Target, a DUF3307 domain-containing protein from Prochlorococcus: MYFLEKLVPLVLGHFVADFAIQTDTVAINKCPNNNSKININWSWWMTGHVSLHGLIVFFVTGNSYLAFAEAIIHFYIDYLKCMGKFNLLIDQTLHIICKMIWVLFIIST

Starting design, a 67-residue minibinder: DSREEAFKIFLEAGYEMDEEADKLAKEVEDEADKNGKPSEELQKKLEKKVQQQTLFYLFTLIIIALN

The two are predicted to dock like this:
Amino acid sequence: MYFLEKLVPLVLGHFVADFAIQTDTVAINKCPNNNSKININWSWWMTGHVSLHGLIVFFVTGNSYLAFAEAIIHFYIDYLKCMGKFNLLIDQTLHIICKMIWVLFIIST
Amino acid sequence: DSREEAFKIFLEAGYEMDEEADKLAKEVEDEADKNGKPSEELQKKLEKKVQQQTLFYLFTLIIIALN
Repeated sequence: MYFLEKLVPLVLGHFVADFAIQTDTVAINKCPNNNSKININWSWWMTGHVSLHGLIVFFVTGNSYLAFAEAIIHFYIDYLKCMGKFNLLIDQTLHIICKMIWVLFIIST
Repeated sequence: DSREEAFKIFLEAGYEMDEEADKLAKEVEDEADKNGKPSEELQKKLEKKVQQQTLFYLFTLIIIALN
């Protein structure tokens, strides 16, 4: 019951950031190996994207440590997807597992 | 209530900034397709917008962590 009260907003917030706020432009240009003609370093696009995800975790949980942990872990998962190591299903599954871990951390502390 | 309201305002501002950047990005891509590369002015305008968007999110996150 309490688990779902925290998990549902985290999962919904993740989908909003990854699918509603993240445009195709961001999704392509945040990857270091992109062929985009825009010529703006991938790190600007990626840093903004993962910082948004971290902020969403903060707004739901109130925990700044989890916010930074989310930004870092989201970066690695997205980076591996960029490199072709994960398809969309695996990428999103890992992100949701991460949200479950954040909720378990909140419950245990 | 006040945290939820701040969250809604933050998400709306983020969405508007991302839409503005996406519009500029489309213009840069169109010029690159026609001319082989975009104009220096349009490229710099987009770069500034993307940097401003990223710094907004990043500094907000940093400020939260310091408090």

The site is largely helical and hydrophobic. The binder's first helix lies against target Ile21, Thr25 and Phe59, and reaches loop residues Lys37 and Ile38. Its second helix runs from target Ile40 and Trp44, across Gly48 and Leu55, to Phe58 and Phe68. Every structure and binding effect described here is computed, and none is measured. Each design is made from, and compared with, the best so far, called the incumbent.

## Design 1

Tyr57Phe leaves the modelled interaction essentially unchanged. Either ring rests on target Gly48, Ser51, Leu52 and Leu55, which suggests that the tyrosine hydroxyl contributes little. The starting design remains the incumbent.

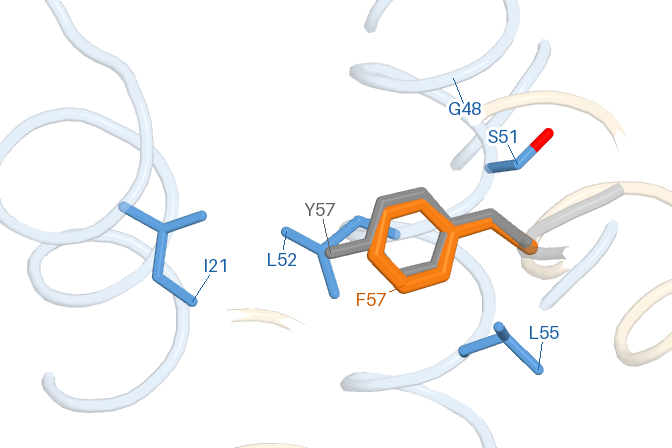
Tyr57Phe beside target Gly48, Ser51, Leu52 and Leu55, with the old side chain gray, the new one orange and target residues blue. Each close-up shows one of several predicted models, with close polar atoms joined by dashes; the text goes by what most predictions agree on, which may be fewer bonds.

## Design 2

Val50Glu/Ile64Leu performs about as well as the incumbent in silico and is not kept. In the second helix, Glu50 retains target Trp45 but gives up Ile40 and Trp44, while Leu64 adds target Phe59 to its contact with Phe58. The changes may offset each other, or both may be minor.

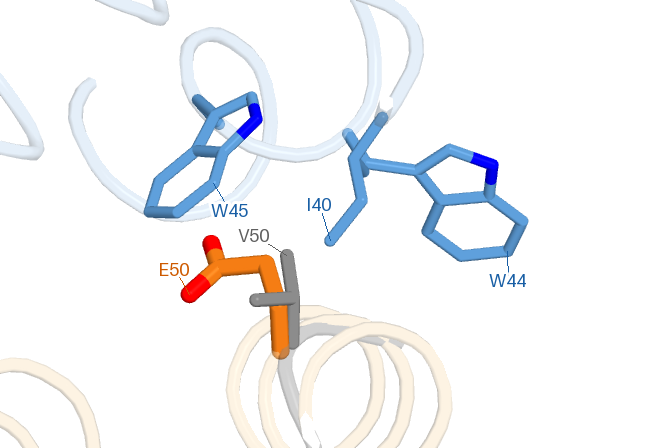
Val50Glu with target Ile40, Trp44 and Trp45.

## Design 3

Asp18Asn is predicted to stabilize the complex. This first-helix position still touches target Ile21 and now also hydrogen-bonds to its backbone. An amide can donate a hydrogen bond where a carboxylate cannot, and it is easier to bury beside a hydrophobic residue. Either property could explain the gain. This design becomes the incumbent.

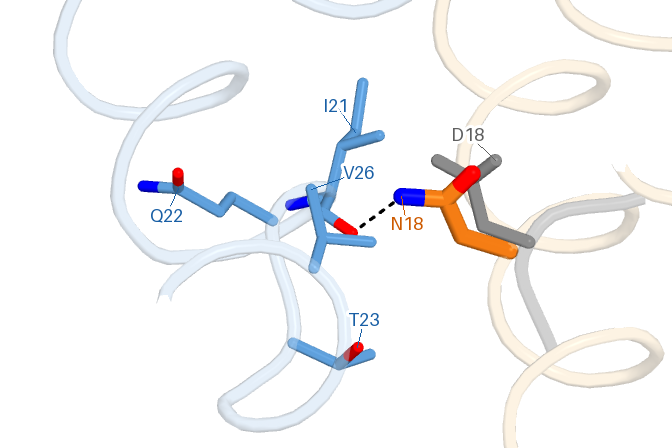
Asp18Asn near target Ile21, Gln22, Thr23 and Val26.

## Design 4

Phe7Trp/Ala25Val/Tyr57Leu underperforms in silico and is discarded. Trp7 keeps target Phe59 but loses Ile56 and Val60, and Leu57 no longer reaches target Ser51 or Leu55. Val25 gains target Ile38, although nearby binder Asp22 loses its hydrogen bond to target Thr25. Poorer coverage of the hydrophobic surface is a plausible cause, but no single mutation can be blamed.

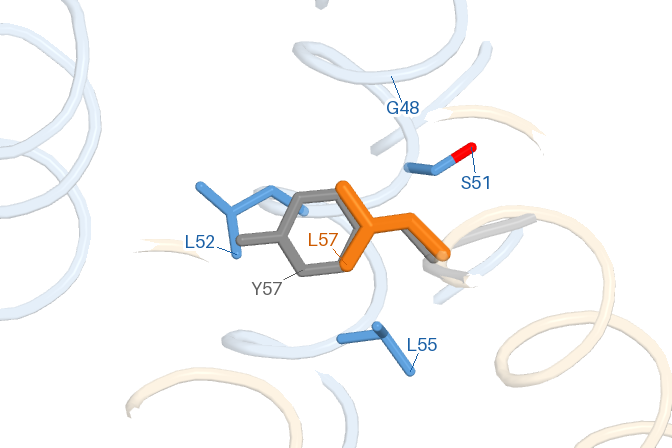
Tyr57Leu with target Gly48, Ser51, Leu52 and Leu55.

## Design 5

With Gln43Met/Glu47Lys/Val50Asn, the modelled interaction gets weaker, so the incumbent stands. Met43 touches target Ile38 and Asn39 but cannot make glutamine's hydrogen bond to the Asn39 backbone. Lys47 stays against target Ile40 with the charge reversed, and Asn50 loses target Ile40 and Trp44. Glu50 shed the same contacts in design 2 without a net penalty, so the cause may lie at position 43 or 47.

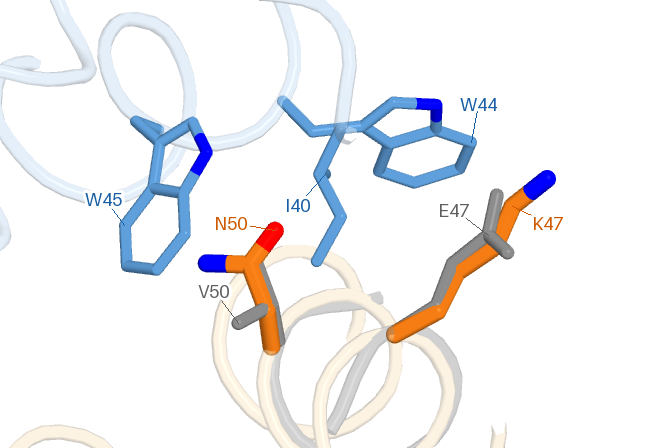
Val50Asn and Glu47Lys beside target Ile40, Trp44 and Trp45.

## Design 6

Gln51Val/Leu61Asp brings a predicted loss and is dropped. Val51 preserves the contact with target Trp44. Binder Leu61 fills a patch formed by target Ser51, Gly54, Leu55, Ala67 and Phe68, whereas Asp61 holds only Leu55, with a hydrogen bond to its backbone. That bond probably does not repay the lost packing and the cost of a charge in nonpolar surroundings.

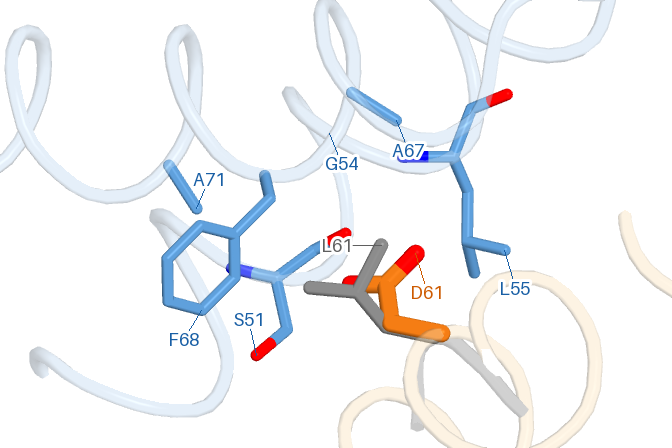
Leu61Asp among target Ser51, Gly54, Leu55, Ala67, Phe68 and Ala71.

## Design 7

Leu61Phe is predicted to destabilize the complex and is not adopted. The ring keeps most of leucine's partners but loses target Ser51, as does binder Tyr57. Binder Arg3 also leaves target Phe59. In this background, the larger side chain may shift how the helices sit.

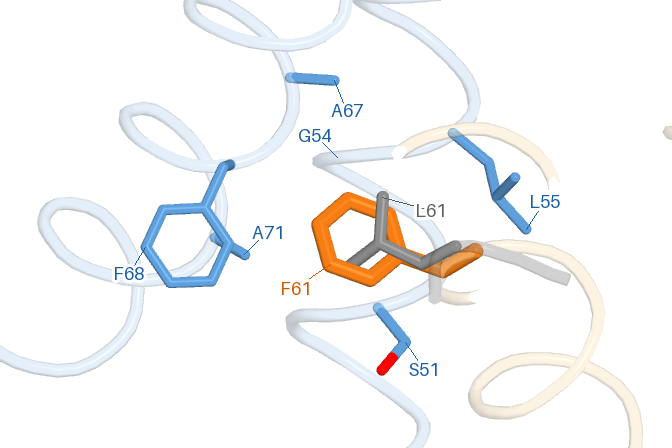
Leu61Phe with target Ser51, Gly54, Leu55, Ala67, Phe68 and Ala71.

## Design 8

Ala25Val/Gln51Leu/Ala65Leu weakens the modelled interaction, leaving the incumbent in place. Leu51 stays on target Trp44, Leu65 extends from target Phe68 to Ser64 and Tyr65, and Val25 again reaches target Ile38. However, binder Glu29 and Ala32 lose their contacts with target Ile38 and Lys37. Extra bulk at position 25 may displace this loop, though the mutation is not tested alone.

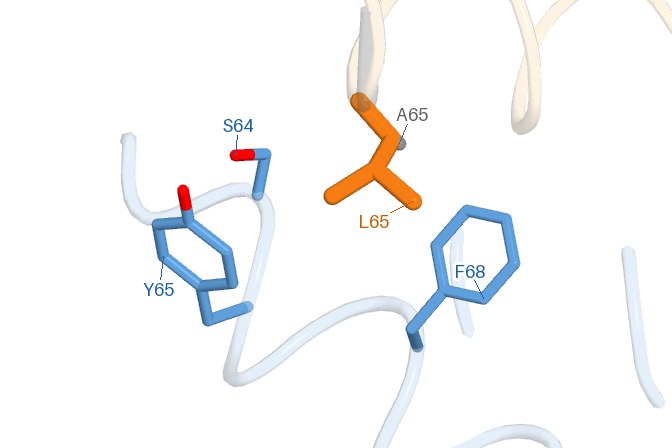
Ala65Leu next to target Ser64, Tyr65 and Phe68.

## Design 9

Asp22Asn/Glu29Ile/Glu47Tyr gives a predicted loss and is set aside. Asn22 keeps the hydrogen bond to target Thr25 but not the one to Thr23. Ile29 and Tyr47 touch the same partners as before, target Ile38 and Ile40 respectively. The mutations all remove negative charge, but these modest contact changes do not clearly explain the result.

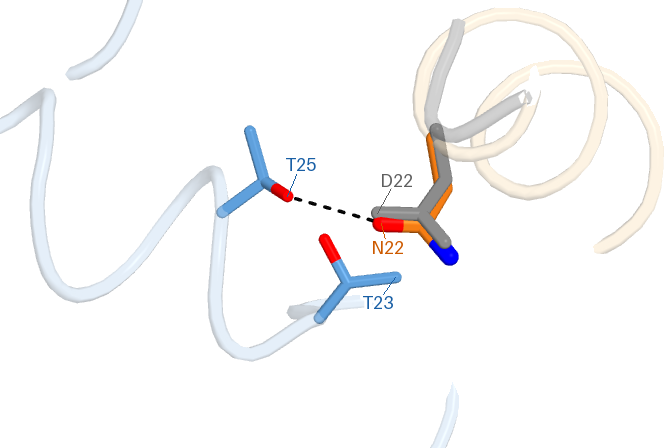
Asp22Asn with target Thr23 and Thr25.

## Design 10

Gly14Ser/Thr60Val outperforms the incumbent by a wide margin in silico and replaces it. Ser14 rests against target Ile21, which glycine only grazes, and may also steady the first helix. Val60 meets target Leu55 as threonine does, but with a methyl in place of a hydroxyl, a better match for leucine. The credit cannot be divided between them. The hydrogen bond from binder Asn18 to target Ile21 disappears, so it seems dispensable here.

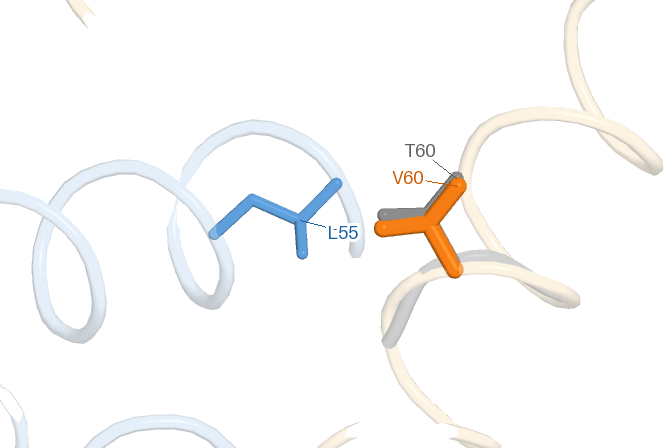
Thr60Val against target Leu55.

## Design 11

Phe10Leu makes no appreciable predicted difference, and the incumbent stays. Leucine covers the same target residues, Leu52, Leu55 and Phe59, while binder Ala6 and Ser14 settle against target Phe59 and Leu52 respectively. Position 10 apparently does not require a ring.

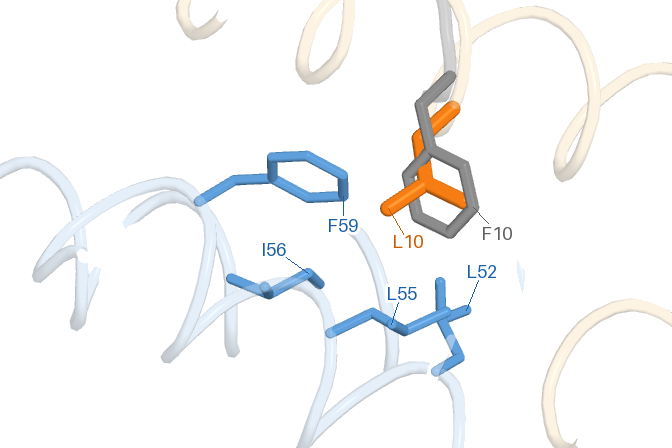
Phe10Leu with target Leu52, Leu55, Ile56 and Phe59.

## Design 12

Gln51Asn/Ile64Tyr is predicted to destabilize the complex severely and is rejected. Asn51 still touches target Trp44 and Tyr64 still touches target Phe58, although binder Val50 loses Trp44. The contacts hardly account for so large an effect. Tyrosine may be too bulky or polar for position 64.

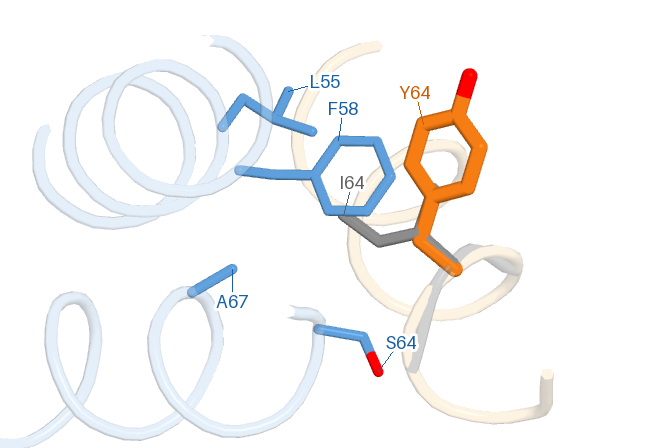
Gln51Asn/Ile64Tyr at position 64, near target Leu55, Phe58, Ser64 and Ala67.

## Design 13

With Ile9Ala/Ala25Gly/Ile64Tyr, the modelled interaction gets much weaker, and none of the mutations is kept. Position 9 has no lasting target contact before or after. Gly25 largely withdraws from target Thr25 and may loosen the helix. Tyr64 stays on target Phe58, while binder Leu61 loses target Ala67. Ile64Tyr is common to this large loss and the previous one, making it the leading suspect without isolating it.

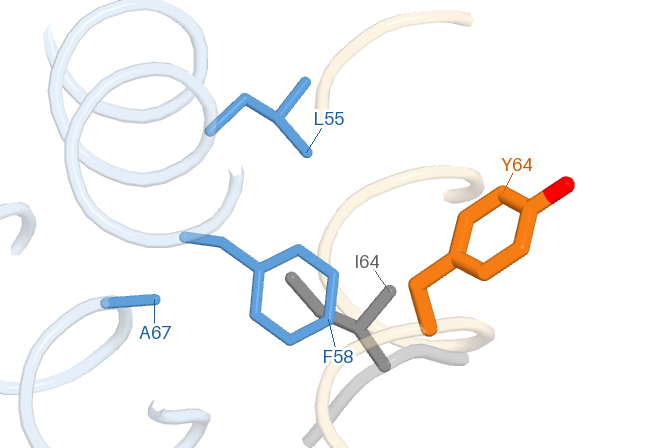
Ile64Tyr with target Leu55, Phe58 and Ala67.

## Design 14

Thr54Asn is neutral in silico and does not displace the incumbent. Asn54 keeps the hydrogen bond to the backbone of target Trp44 and adds one to Gly48, which has no side chain to shield its backbone. It gives up packing against target Thr47 and Gly48, and binder Val50 loses target Ile40 and Trp44. The new bond and the lost packing may cancel.

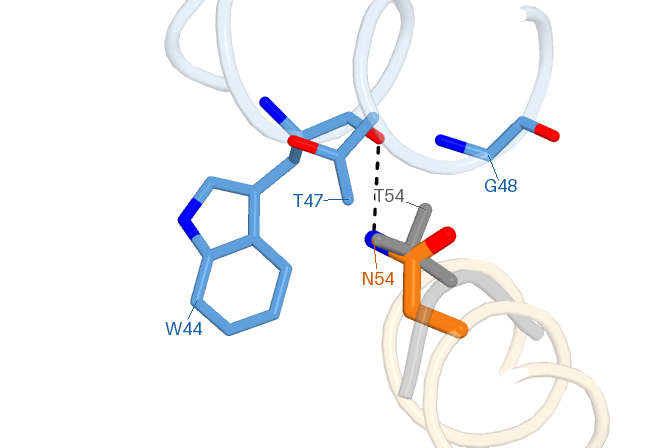
Thr54Asn beside target Trp44, Thr47 and Gly48.

## Design 15

Ala6Phe yields neither a predicted gain nor a loss, and is not retained. The ring lies against target Phe59, which alanine scarcely reaches. Binder Arg3, Phe7 and Phe10 already contact that residue, so further coverage may add little.

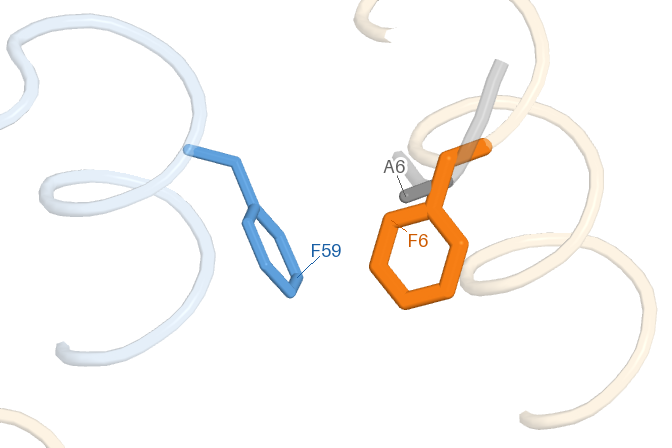
Ala6Phe next to target Phe59.

## Design 16

Arg3Met/Thr54Asn/Leu61Phe strengthens the modelled interaction and becomes the incumbent. Met3 keeps the contact with target Phe59 while removing a positive charge near target Lys6. Asn54 again bonds to the backbones of target Trp44 and Gly48. Phe61 adds target Phe68 and, unlike in design 7, retains Ser51.

Thr54Asn alone is neutral, and Leu61Phe alone underperforms on an earlier incumbent. Relief of charge repulsion is therefore an attractive explanation, but Phe61 may also fit better among its new neighbours.

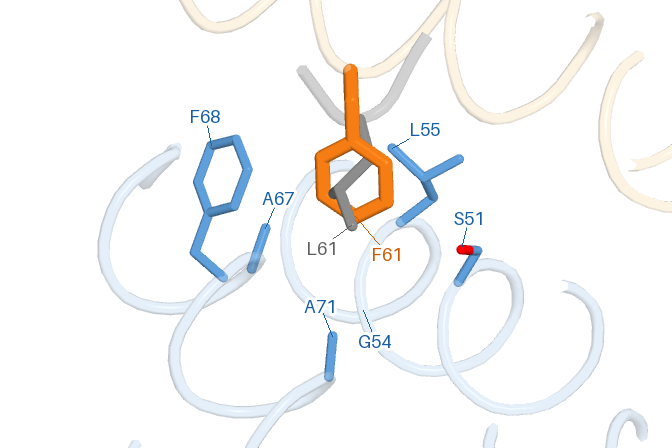
Leu61Phe among target Ser51, Gly54, Leu55, Ala67, Phe68 and Ala71.

## Design 17

Phe10Met/Leu11Trp/Tyr15Phe underperforms in silico and is not carried forward. Met10 keeps its partners. Trp11 spreads from target Ile56 onto Gly13, Val16 and Ile21, and Phe15 adds target Val16 and Ala20. Meanwhile, binder Phe7 loses target Ile56 and Val60, as Trp7 does in design 4. The bulky Trp11 may gain its contacts at this neighbour's expense.

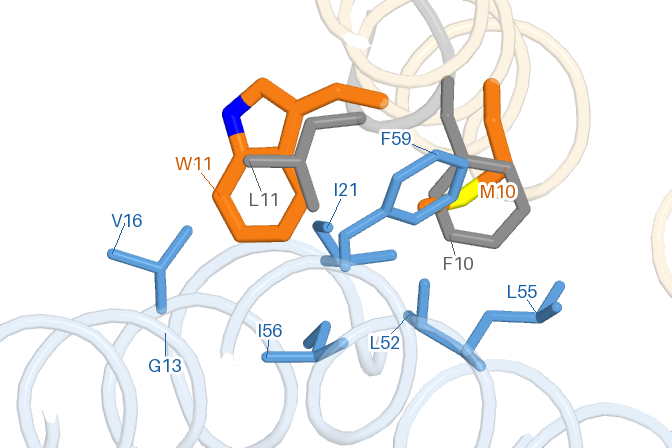
Phe10Met and Leu11Trp with target Gly13, Val16, Ile21, Leu52, Leu55, Ile56 and Phe59.

## Design 18

Ile9Ala/Glu19Arg/Lys34Glu leaves predicted binding about level, so the incumbent holds. Positions 9 and 34 remain without stable target contacts. Glu19 only brushes target Thr23, whereas Arg19 hydrogen-bonds to the backbones of target Ala20 and Ile21. Desolvating and ordering a long, charged side chain may cost as much as those bonds return.

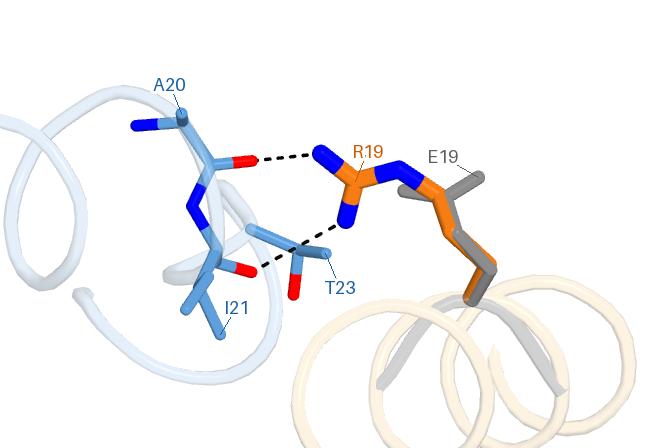
Glu19Arg near target Ala20, Ile21 and Thr23.

## The final design

The best design overall is design 16: DSMEEAFKIFLEASYEMNEEADKLAKEVEDEADKNGKPSEELQKKLEKKVQQQNLFYLFVFIIIALN

It carries Arg3Met/Gly14Ser/Asp18Asn/Thr54Asn/Thr60Val/Leu61Phe. It far outperforms the starting design in silico, and its interface is predicted with confidence.

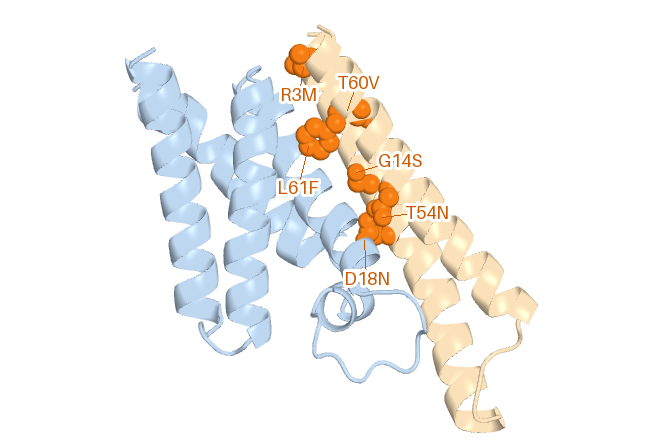
The final complex, with the target pale blue, the binder pale orange and side chains that differ from the start as orange spheres.

The predictions favor close hydrophobic packing over target Leu52, Leu55, Ile56, Phe58, Phe59 and Phe68. On the binder, this means Phe7, phenylalanine or leucine at 10, an aromatic ring at 57, valine at 60, and isoleucine or perhaps leucine at 64. Position 61 suits leucine or, in the final background, phenylalanine. Methionine at 3 avoids a like charge near target Lys6.

Neutral polar residues suit the places where target backbone is accessible: Ser14 and Asn18 beside target Ile21, Gln43 at target Asn39, and threonine or asparagine at 54 against target Trp44. The best design also keeps binder Asp22 bonded to target Thr25 and binder Asp33 in a salt bridge with target Lys37.

On the evidence of combined mutations, the predictions disfavor tyrosine at 64 most strongly, along with aspartate at 61, tryptophan at 7 or 11, and replacement of Ala25. Added contacts do not guarantee a predicted gain, particularly when neighbouring residues lose theirs.